Mutating a nanobody against a thioesterase domain-containing protein

The target was a thioesterase domain-containing protein from Streptomycetaceae, possibly a single domain of it: MGDRPVLGVEETRLLLAEYLPGEKGLDVVEVSADGLVLTVCPSRLPVRPGGTVSGPALFAFADVAGYVAVSAYLGATPSATLTSSSISFLEAVEPGELRARVRAERIGRRTGVFTARVEDGPGRTVALATLHFAFPGSRRRAP

The starting nanobody, numbered sequentially along its chain, was: QVQLVESGGGLVQPGRSLRLSCAASGYPFSFSSMAWYRQAPGKQRELVASINLFGFPDYADSVKGRFTISRDNGKNTVYLQMNSLKPEDTAVYYCNVLRTDYWGQGTQVTVSS

A model of the two together, with the target as the first chain:
């Protein structure tokens, strides 16, 4: 089974721009056999009183990164639905560039399991999420 | 089918507050940037506030410091807290999925003595 993305970086960026036209701080910087890496501009993340990035924002980043990864692996904009998730917040996150490193752990016909590792500028893991998506099986209709 | 349903408008005295709500359905709300626009009689519709998928807000200068936009992805709802209301805030307020043609029907806000 080929557990590698079918889209490259540029194709994935085009899908991101089409799907999320209102958000300019999110970018795809790597798509490879090891998965995807996305970044988010710190100016687009809410900061809590006390100066750290909020937990809901970290989850939203992991979640959208997982959804983009599903799109890259399936080669289309699927009607994928997050059915289950968990996230561990491992470090307080100061404002700064964040990366989401997304790996496909299992891709089946109708479901997929991905992990998103959120890293700060120095590369320290600040959050770790497991994301379960349901999606329609690949269907092709010949003309 | 996308539906946006606004609520919370009304008639209030200057200096008072209102909270508008917009419940969304039929759209991937968690990944959407959401916005509030308003339109006063005889004026063009103008952007009031927007909020990205992460919760980061942007405001028109005329409302900054008085209005707060927020979202609850668990309830597919975006809010506009409007404090220190002025007569010039009188308008129909519309919820919108930013950069799309998905609009609510609007809710009237009237600020008058």

All structures and binding outcomes described here were computed rather than measured.

The first trial changed the binder's Asn52 to Asp, Phe54 to Leu and Gly55 to Leu, which seemed to hurt predicted binding. The variant could not be placed reliably, so the starting design remained the template. There, Asn52 hydrogen-bonded to target Glu23, which an aspartate might repel, and Phe54 lay against the target's Glu23, Val40, Leu45, Ala60 and Phe61.

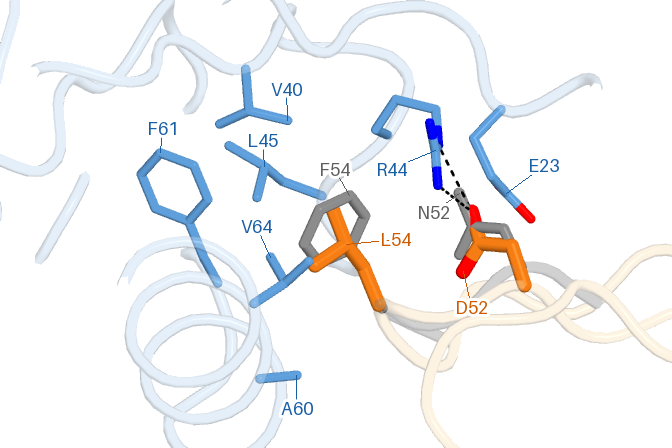
Phe54 to Leu and Asn52 to Asp near target Glu23, Arg44 and Phe61, with old side chains gray, new ones orange and target residues blue. In every panel, a dashed line is a polar contact in that particular model; only those that persist from model to model count as bonds in the text.

With Phe31 to Leu, Leu53 to Ser and Gly55 to Ile in place, the binder was predicted to fall far short of the template. No dependable binding mode emerged. Phe31 had covered target Leu20, Asp63, Val64 and Tyr67, and Leu53 had met Glu23 and Val64, so smaller side chains plausibly left this surface poorly filled.

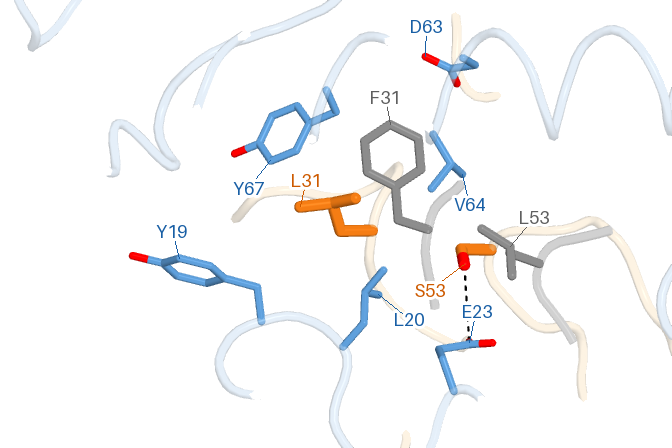
Phe31 to Leu and Leu53 to Ser near target Leu20, Val64 and Tyr67.

Under Leu53 to Phe and Arg99 to His, the computed affinity moved downward. Arg99 had rested on target Pro21 and Gly22, close to the like-charged Lys24. The variant's position was uncertain, and the old contacts did not explain the loss.

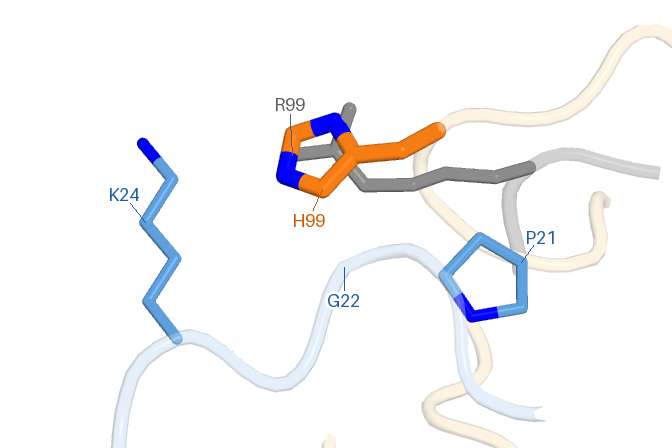
Arg99 to His near target Pro21, Gly22 and Lys24.

The combination of Asn52 to Glu, Phe54 to His and Arg99 to Tyr was strongly affinity-reducing in the model. No reliable complex was obtained. An acid beside target Glu23 and a polar ring in the largely hydrophobic pocket around Phe61 were both possible causes.

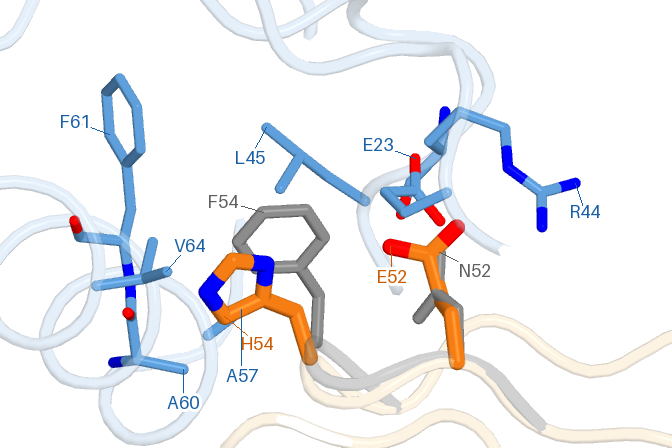
Phe54 to His and Asn52 to Glu, laid onto the template's pose near target Glu23 and Phe61.

According to the prediction, Pro28 to Val, Phe54 to Tyr and Phe56 to Lys made the binder worse at holding the target. Pro28 had touched target Tyr19, and Phe56 had lain on Arg44 and Pro46. The new contacts could not be trusted, although the pocket may have had no place for a tyrosine hydroxyl.

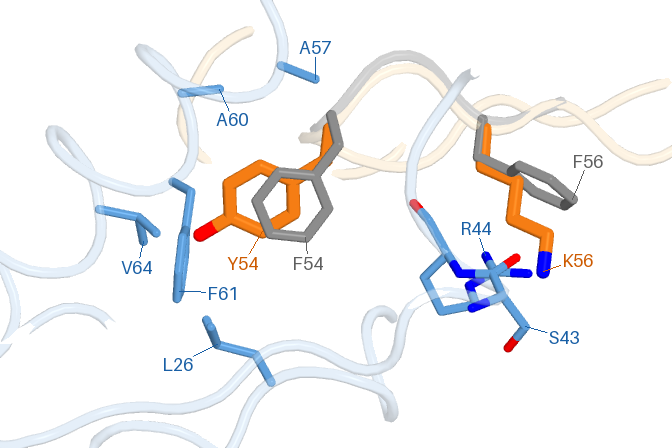
Phe54 to Tyr and Phe56 to Lys, laid onto the template's pose near target Arg44 and Phe61.

Changing Phe29 to Leu, Ser30 to Arg and Phe56 to Leu seemed to help predicted binding greatly, and this variant became the template. Where Ser30 had made no steady contact, Arg30 formed a salt bridge with Asp63 on a target helix. Leu56 kept the packing on target Arg44 and Pro46, while position 29 stayed out of contact. The binder's Ser33 gained a hydrogen bond to target Glu23 and its Phe54 reached Leu26, though its Asp58 lost a salt bridge to Arg44. The new charge pair was a likely contributor, but was not tested alone.

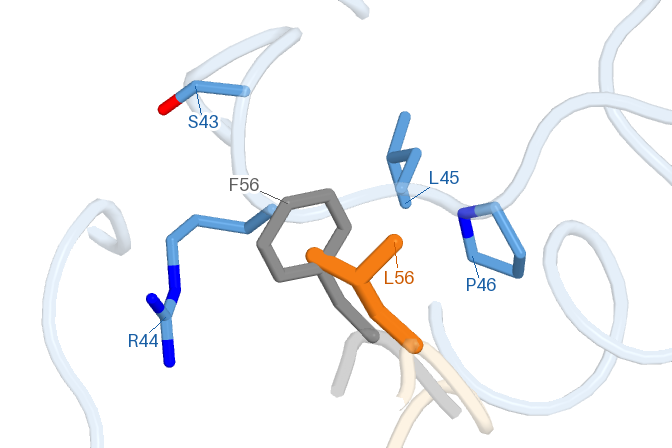
Phe56 to Leu near target Arg44 and Pro46.

With Phe31 to Leu, Phe54 to Arg and Arg99 to Tyr in place, the binder appeared far weaker than the template in the calculation. It found no convincing placement. Both central aromatic rings were gone, and burying a charge among target Leu26, Val40 and Phe61 would probably have been costly.

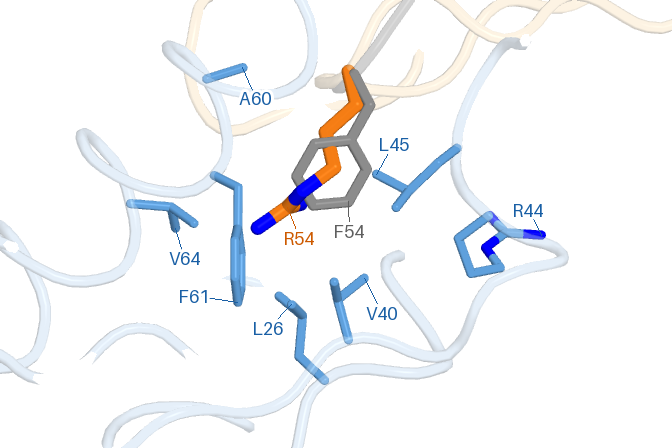
Phe54 to Arg, laid onto the template's pose among target Leu26, Val40 and Phe61.

Under Leu53 to Ile, Leu56 to Lys and Arg99 to Tyr, the predicted affinity hardly moved, and the template was kept. Ile53 met target Glu23 and Val64 as leucine had. Lys56 preserved the packing on target Arg44 and Pro46 and added a hydrogen bond to the Ser43 backbone, while Tyr99 lay on Pro21 and Gly22. These positions evidently allowed some variety.

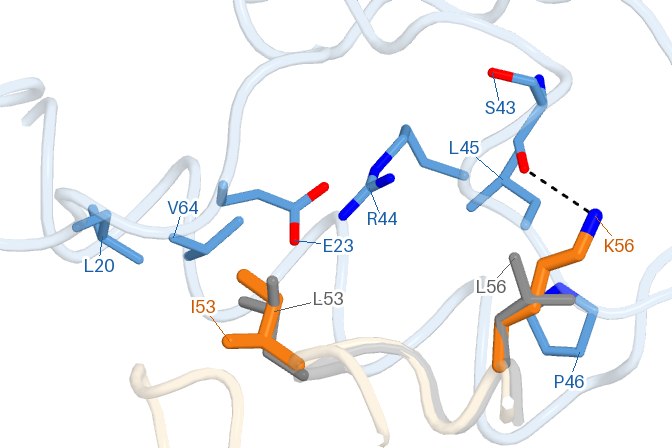
Leu53 to Ile and Leu56 to Lys near target Glu23, Ser43, Arg44 and Val64.

The variant carrying Phe54 to Ala, Leu56 to Ile and Arg99 to Lys was sharply affinity-reducing by computation. Its docking was unresolved. The latter two mutations were conservative, whereas alanine would have left the pocket at target Phe61 nearly empty, making it the likeliest cause.

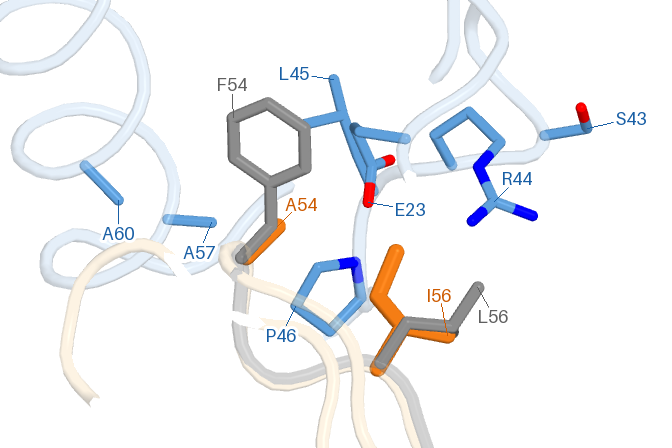
Phe54 to Ala and Leu56 to Ile, laid onto the template's pose near target Leu45, Pro46 and Ala60.

According to the prediction, Arg30 to Tyr, Asn52 to Asp and Leu53 to Gln made the binder much worse at holding the target. No credible complex resulted. The mutations removed the charge paired with target Asp63, brought an acid near Glu23 and made the partner of Val64 polar, any of which could have mattered.

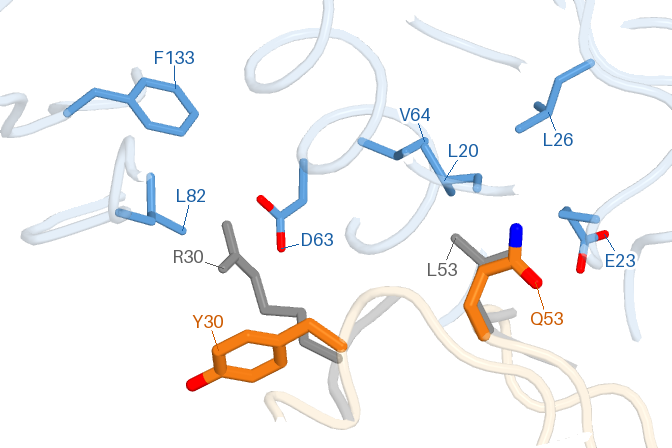
Arg30 to Tyr and Leu53 to Gln, laid onto the template's pose near target Asp63 and Val64.

Changing Met34 to Arg, Asp58 to Glu and Arg99 to His seemed to help predicted binding, and all three were carried forward. Glu58, one methylene longer than aspartate, restored the salt bridge to target Arg44. His99 lay on target Pro21 and Gly22 without arginine's like-charge approach to Lys24. Both changes plausibly improved the electrostatic fit, while position 34 made no steady contact before or after.

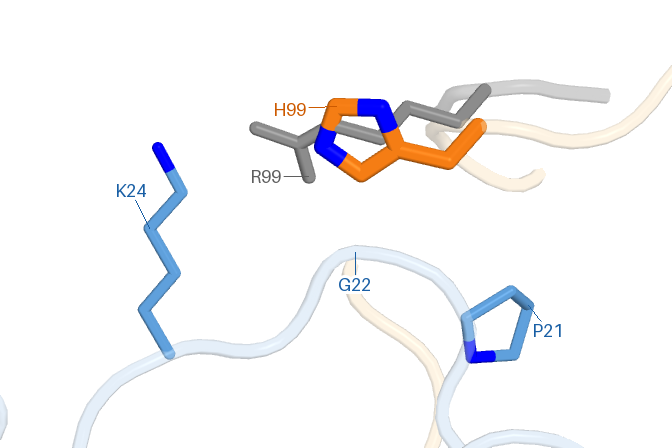
Arg99 to His beside target Pro21, Gly22 and Lys24.

With Ser32 to Ala and Leu53 to Phe in place, the binder was predicted to outbind the template, which it replaced. Ser32 had only grazed target Leu20, whereas Ala32 packed against Pro21. Phe53 gave up leucine's contact with target Glu23 and spread across Ala60, Asp63 and Val64. The binder's Phe54 shifted from target Val40 and Arg44 toward Val64, and its Ser33 lost the bond to Glu23, so better nonpolar packing apparently outweighed those losses. Phe53 and His99 had fared worse together in the third trial, suggesting that their value depended on the rest of the binder.

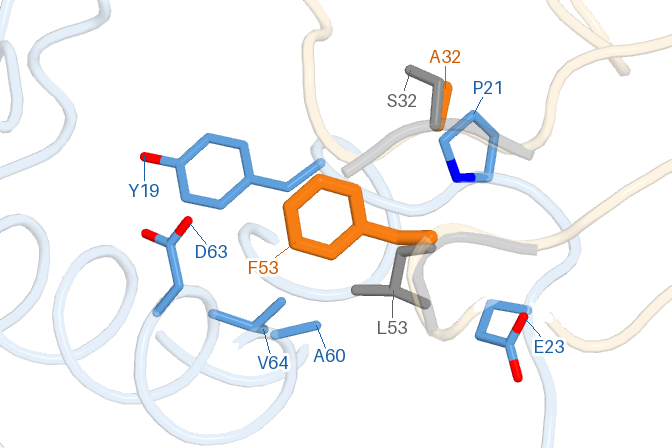
Leu53 to Phe and Ser32 to Ala near target Pro21, Ala60, Asp63 and Val64.

Under Phe54 to Leu, Leu98 to Ile and Thr100 to Gly, the modelled affinity moved steeply downward. Leu54 kept target Ala60 and Phe61 and picked up Pro46, but no longer reached Leu26, Leu45 or Val64. Positions 98 and 100 lost only glancing contacts with target Pro21, so an underfilled pocket was the more likely explanation.

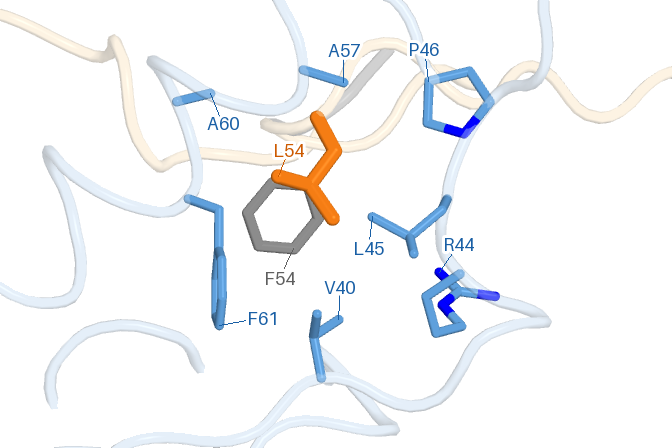
Phe54 to Leu near target Leu45, Pro46, Ala60 and Phe61.

Together, Asn52 to Asp, Leu56 to Glu and Glu58 to Asp were predicted to be strongly affinity-reducing. Asp52 formed a salt bridge with target Arg44, but lost asparagine's hydrogen bonds to Glu23 and the Arg44 backbone. Glu56 retained only target Pro46, and the shorter Asp58 made no steady contact. One new salt bridge apparently could not repay these losses.

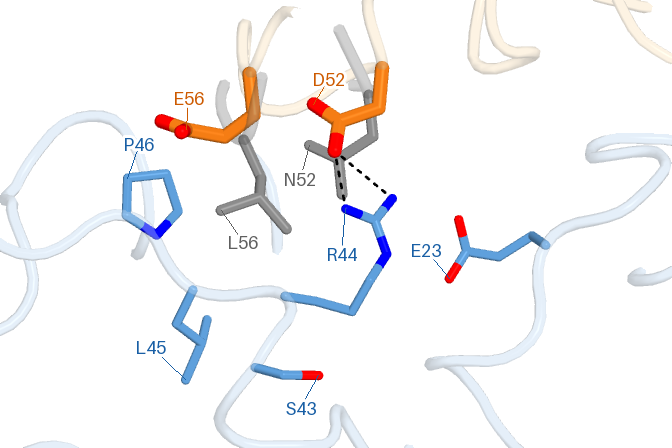
Leu56 to Glu and Asn52 to Asp near target Glu23, Arg44 and Pro46.

According to the prediction, Phe31 to Val, Phe53 to Leu and Glu58 to Asn left the binder far less able to hold the target. Val31 fell short of target Tyr19 and Tyr67, Leu53 returned to Glu23 and Val64, and the neutral Asn58 lost the bridge to Arg44. Renewed hydrogen bonding from the binder's Ser33 to target Glu23 evidently did not compensate.

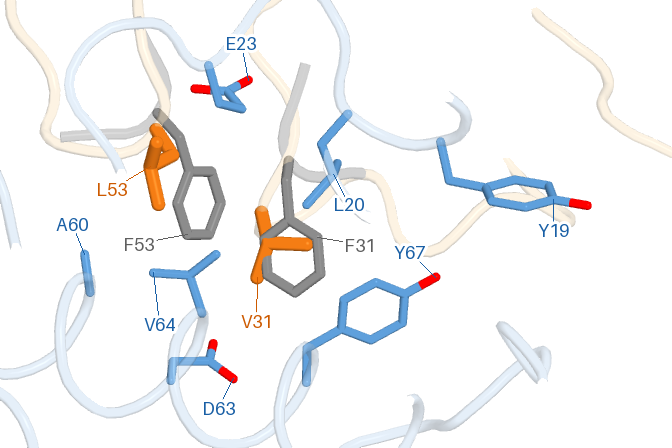
Phe31 to Val and Phe53 to Leu near target Tyr19, Val64 and Tyr67.

Changing Phe31 to Leu, Gly55 to Asp and His99 to Tyr seemed to hurt predicted binding badly. Leu31 held target Leu20 and Tyr67 but lost Tyr19, Asp63 and Val64. Tyr99 reproduced histidine's contacts, which pointed toward the other two mutations. Gly55 had only brushed target Pro46, but its backbone flexibility may have mattered to the loop.

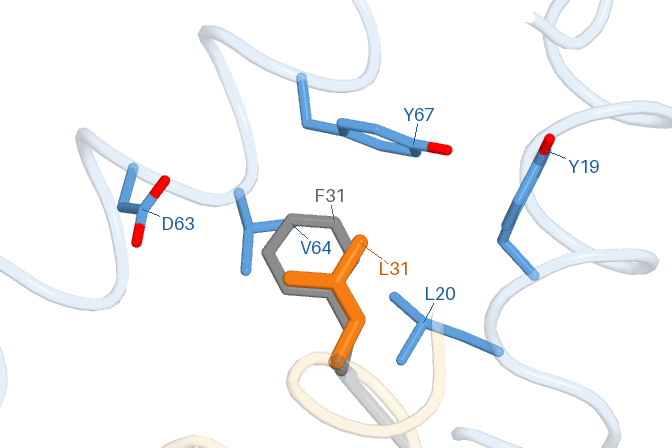
Phe31 to Leu among target Tyr19, Leu20, Asp63, Val64 and Tyr67.

With Phe31 to Tyr, Phe53 to Ser and Phe54 to Trp in place, the binder was predicted to underperform the template. Tyr31 hydrogen-bonded to target Asp63 but lost Tyr19, and Trp54 added Val40 and Arg44 to the pocket contacts. Ser53, however, scarcely reached the target, and the salt bridges from the binder's Arg30 and Glu58 both disappeared, perhaps cancelling any benefit of the larger rings.

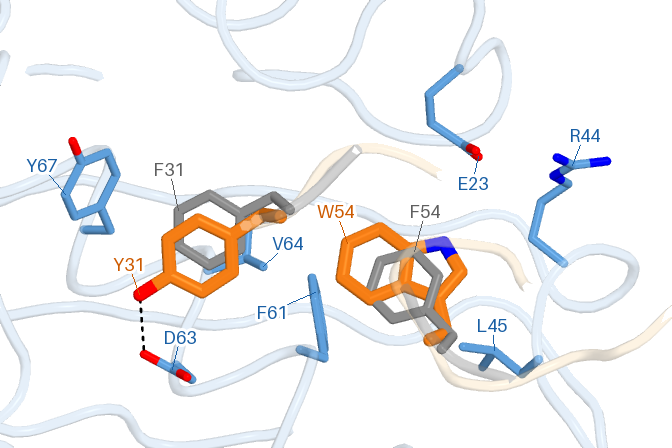
Phe54 to Trp and Phe31 to Tyr near target Arg44, Phe61, Asp63 and Tyr67.

Under Phe31 to Ile, Phe54 to Leu and Leu56 to Gln, the computed affinity dropped sharply. The variant had no trustworthy binding mode. Aliphatic side chains again probably failed to replace the rings that had covered target Tyr67 and Phe61.

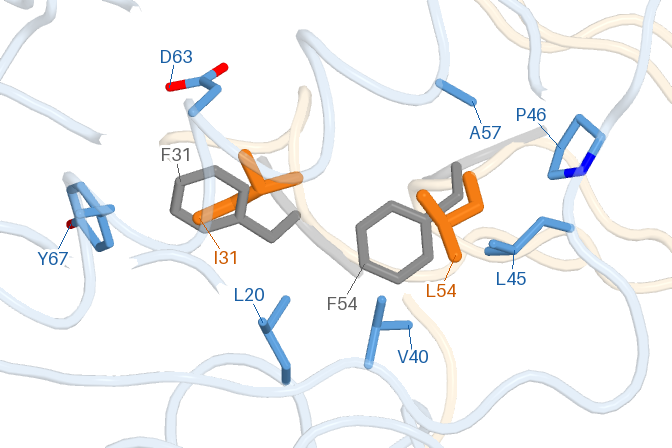
Phe54 to Leu and Phe31 to Ile near target Leu20, Leu45 and Tyr67.

The best design was therefore that of the twelfth trial, carrying Leu29, Arg30, Ala32, Arg34, Phe53, Leu56, Glu58 and His99. It had a confidently modelled interface and was predicted to bind far better than the starting nanobody.

Its sequence was: QVQLVESGGGLVQPGRSLRLSCAASGYPLRFASRAWYRQAPGKQRELVASINFFGLPEYADSVKGRFTISRDNGKNTVYLQMNSLKPEDTAVYYCNVLHTDYWGQGTQVTVSS

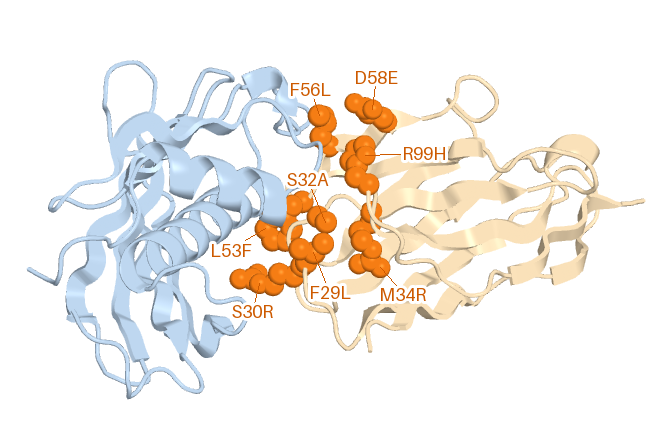
The final complex, with the target pale blue, the binder pale orange and side chains that differ from the start as orange spheres.

Overall, the predictions favored an aromatic core drawn from the binder's CDR1 and CDR2: Phe31 across target Tyr19, Leu20, Asp63, Val64 and Tyr67, Phe53 over Ala60, Asp63 and Val64, and Phe54 in the pocket of Leu26, Leu45, Ala60, Phe61 and Val64. Around it they favored long, charge-matched side chains, with Arg30 facing target Asp63 and Glu58 facing Arg44, and a neutral Asn52 bonding to Glu23 and the Arg44 backbone. Leu56 suited target Arg44 and Pro46, while Ala32 and His99 suited the loop at Pro21, although positions 56 and 99 allowed alternatives. Every variant that replaced Phe31, Phe54 or Gly55, or put an acid at position 52, was predicted to be weaker. Since mutations always came in groups, these were patterns rather than isolated effects, but they argued for keeping the rings and avoiding negative charge beside target Glu23.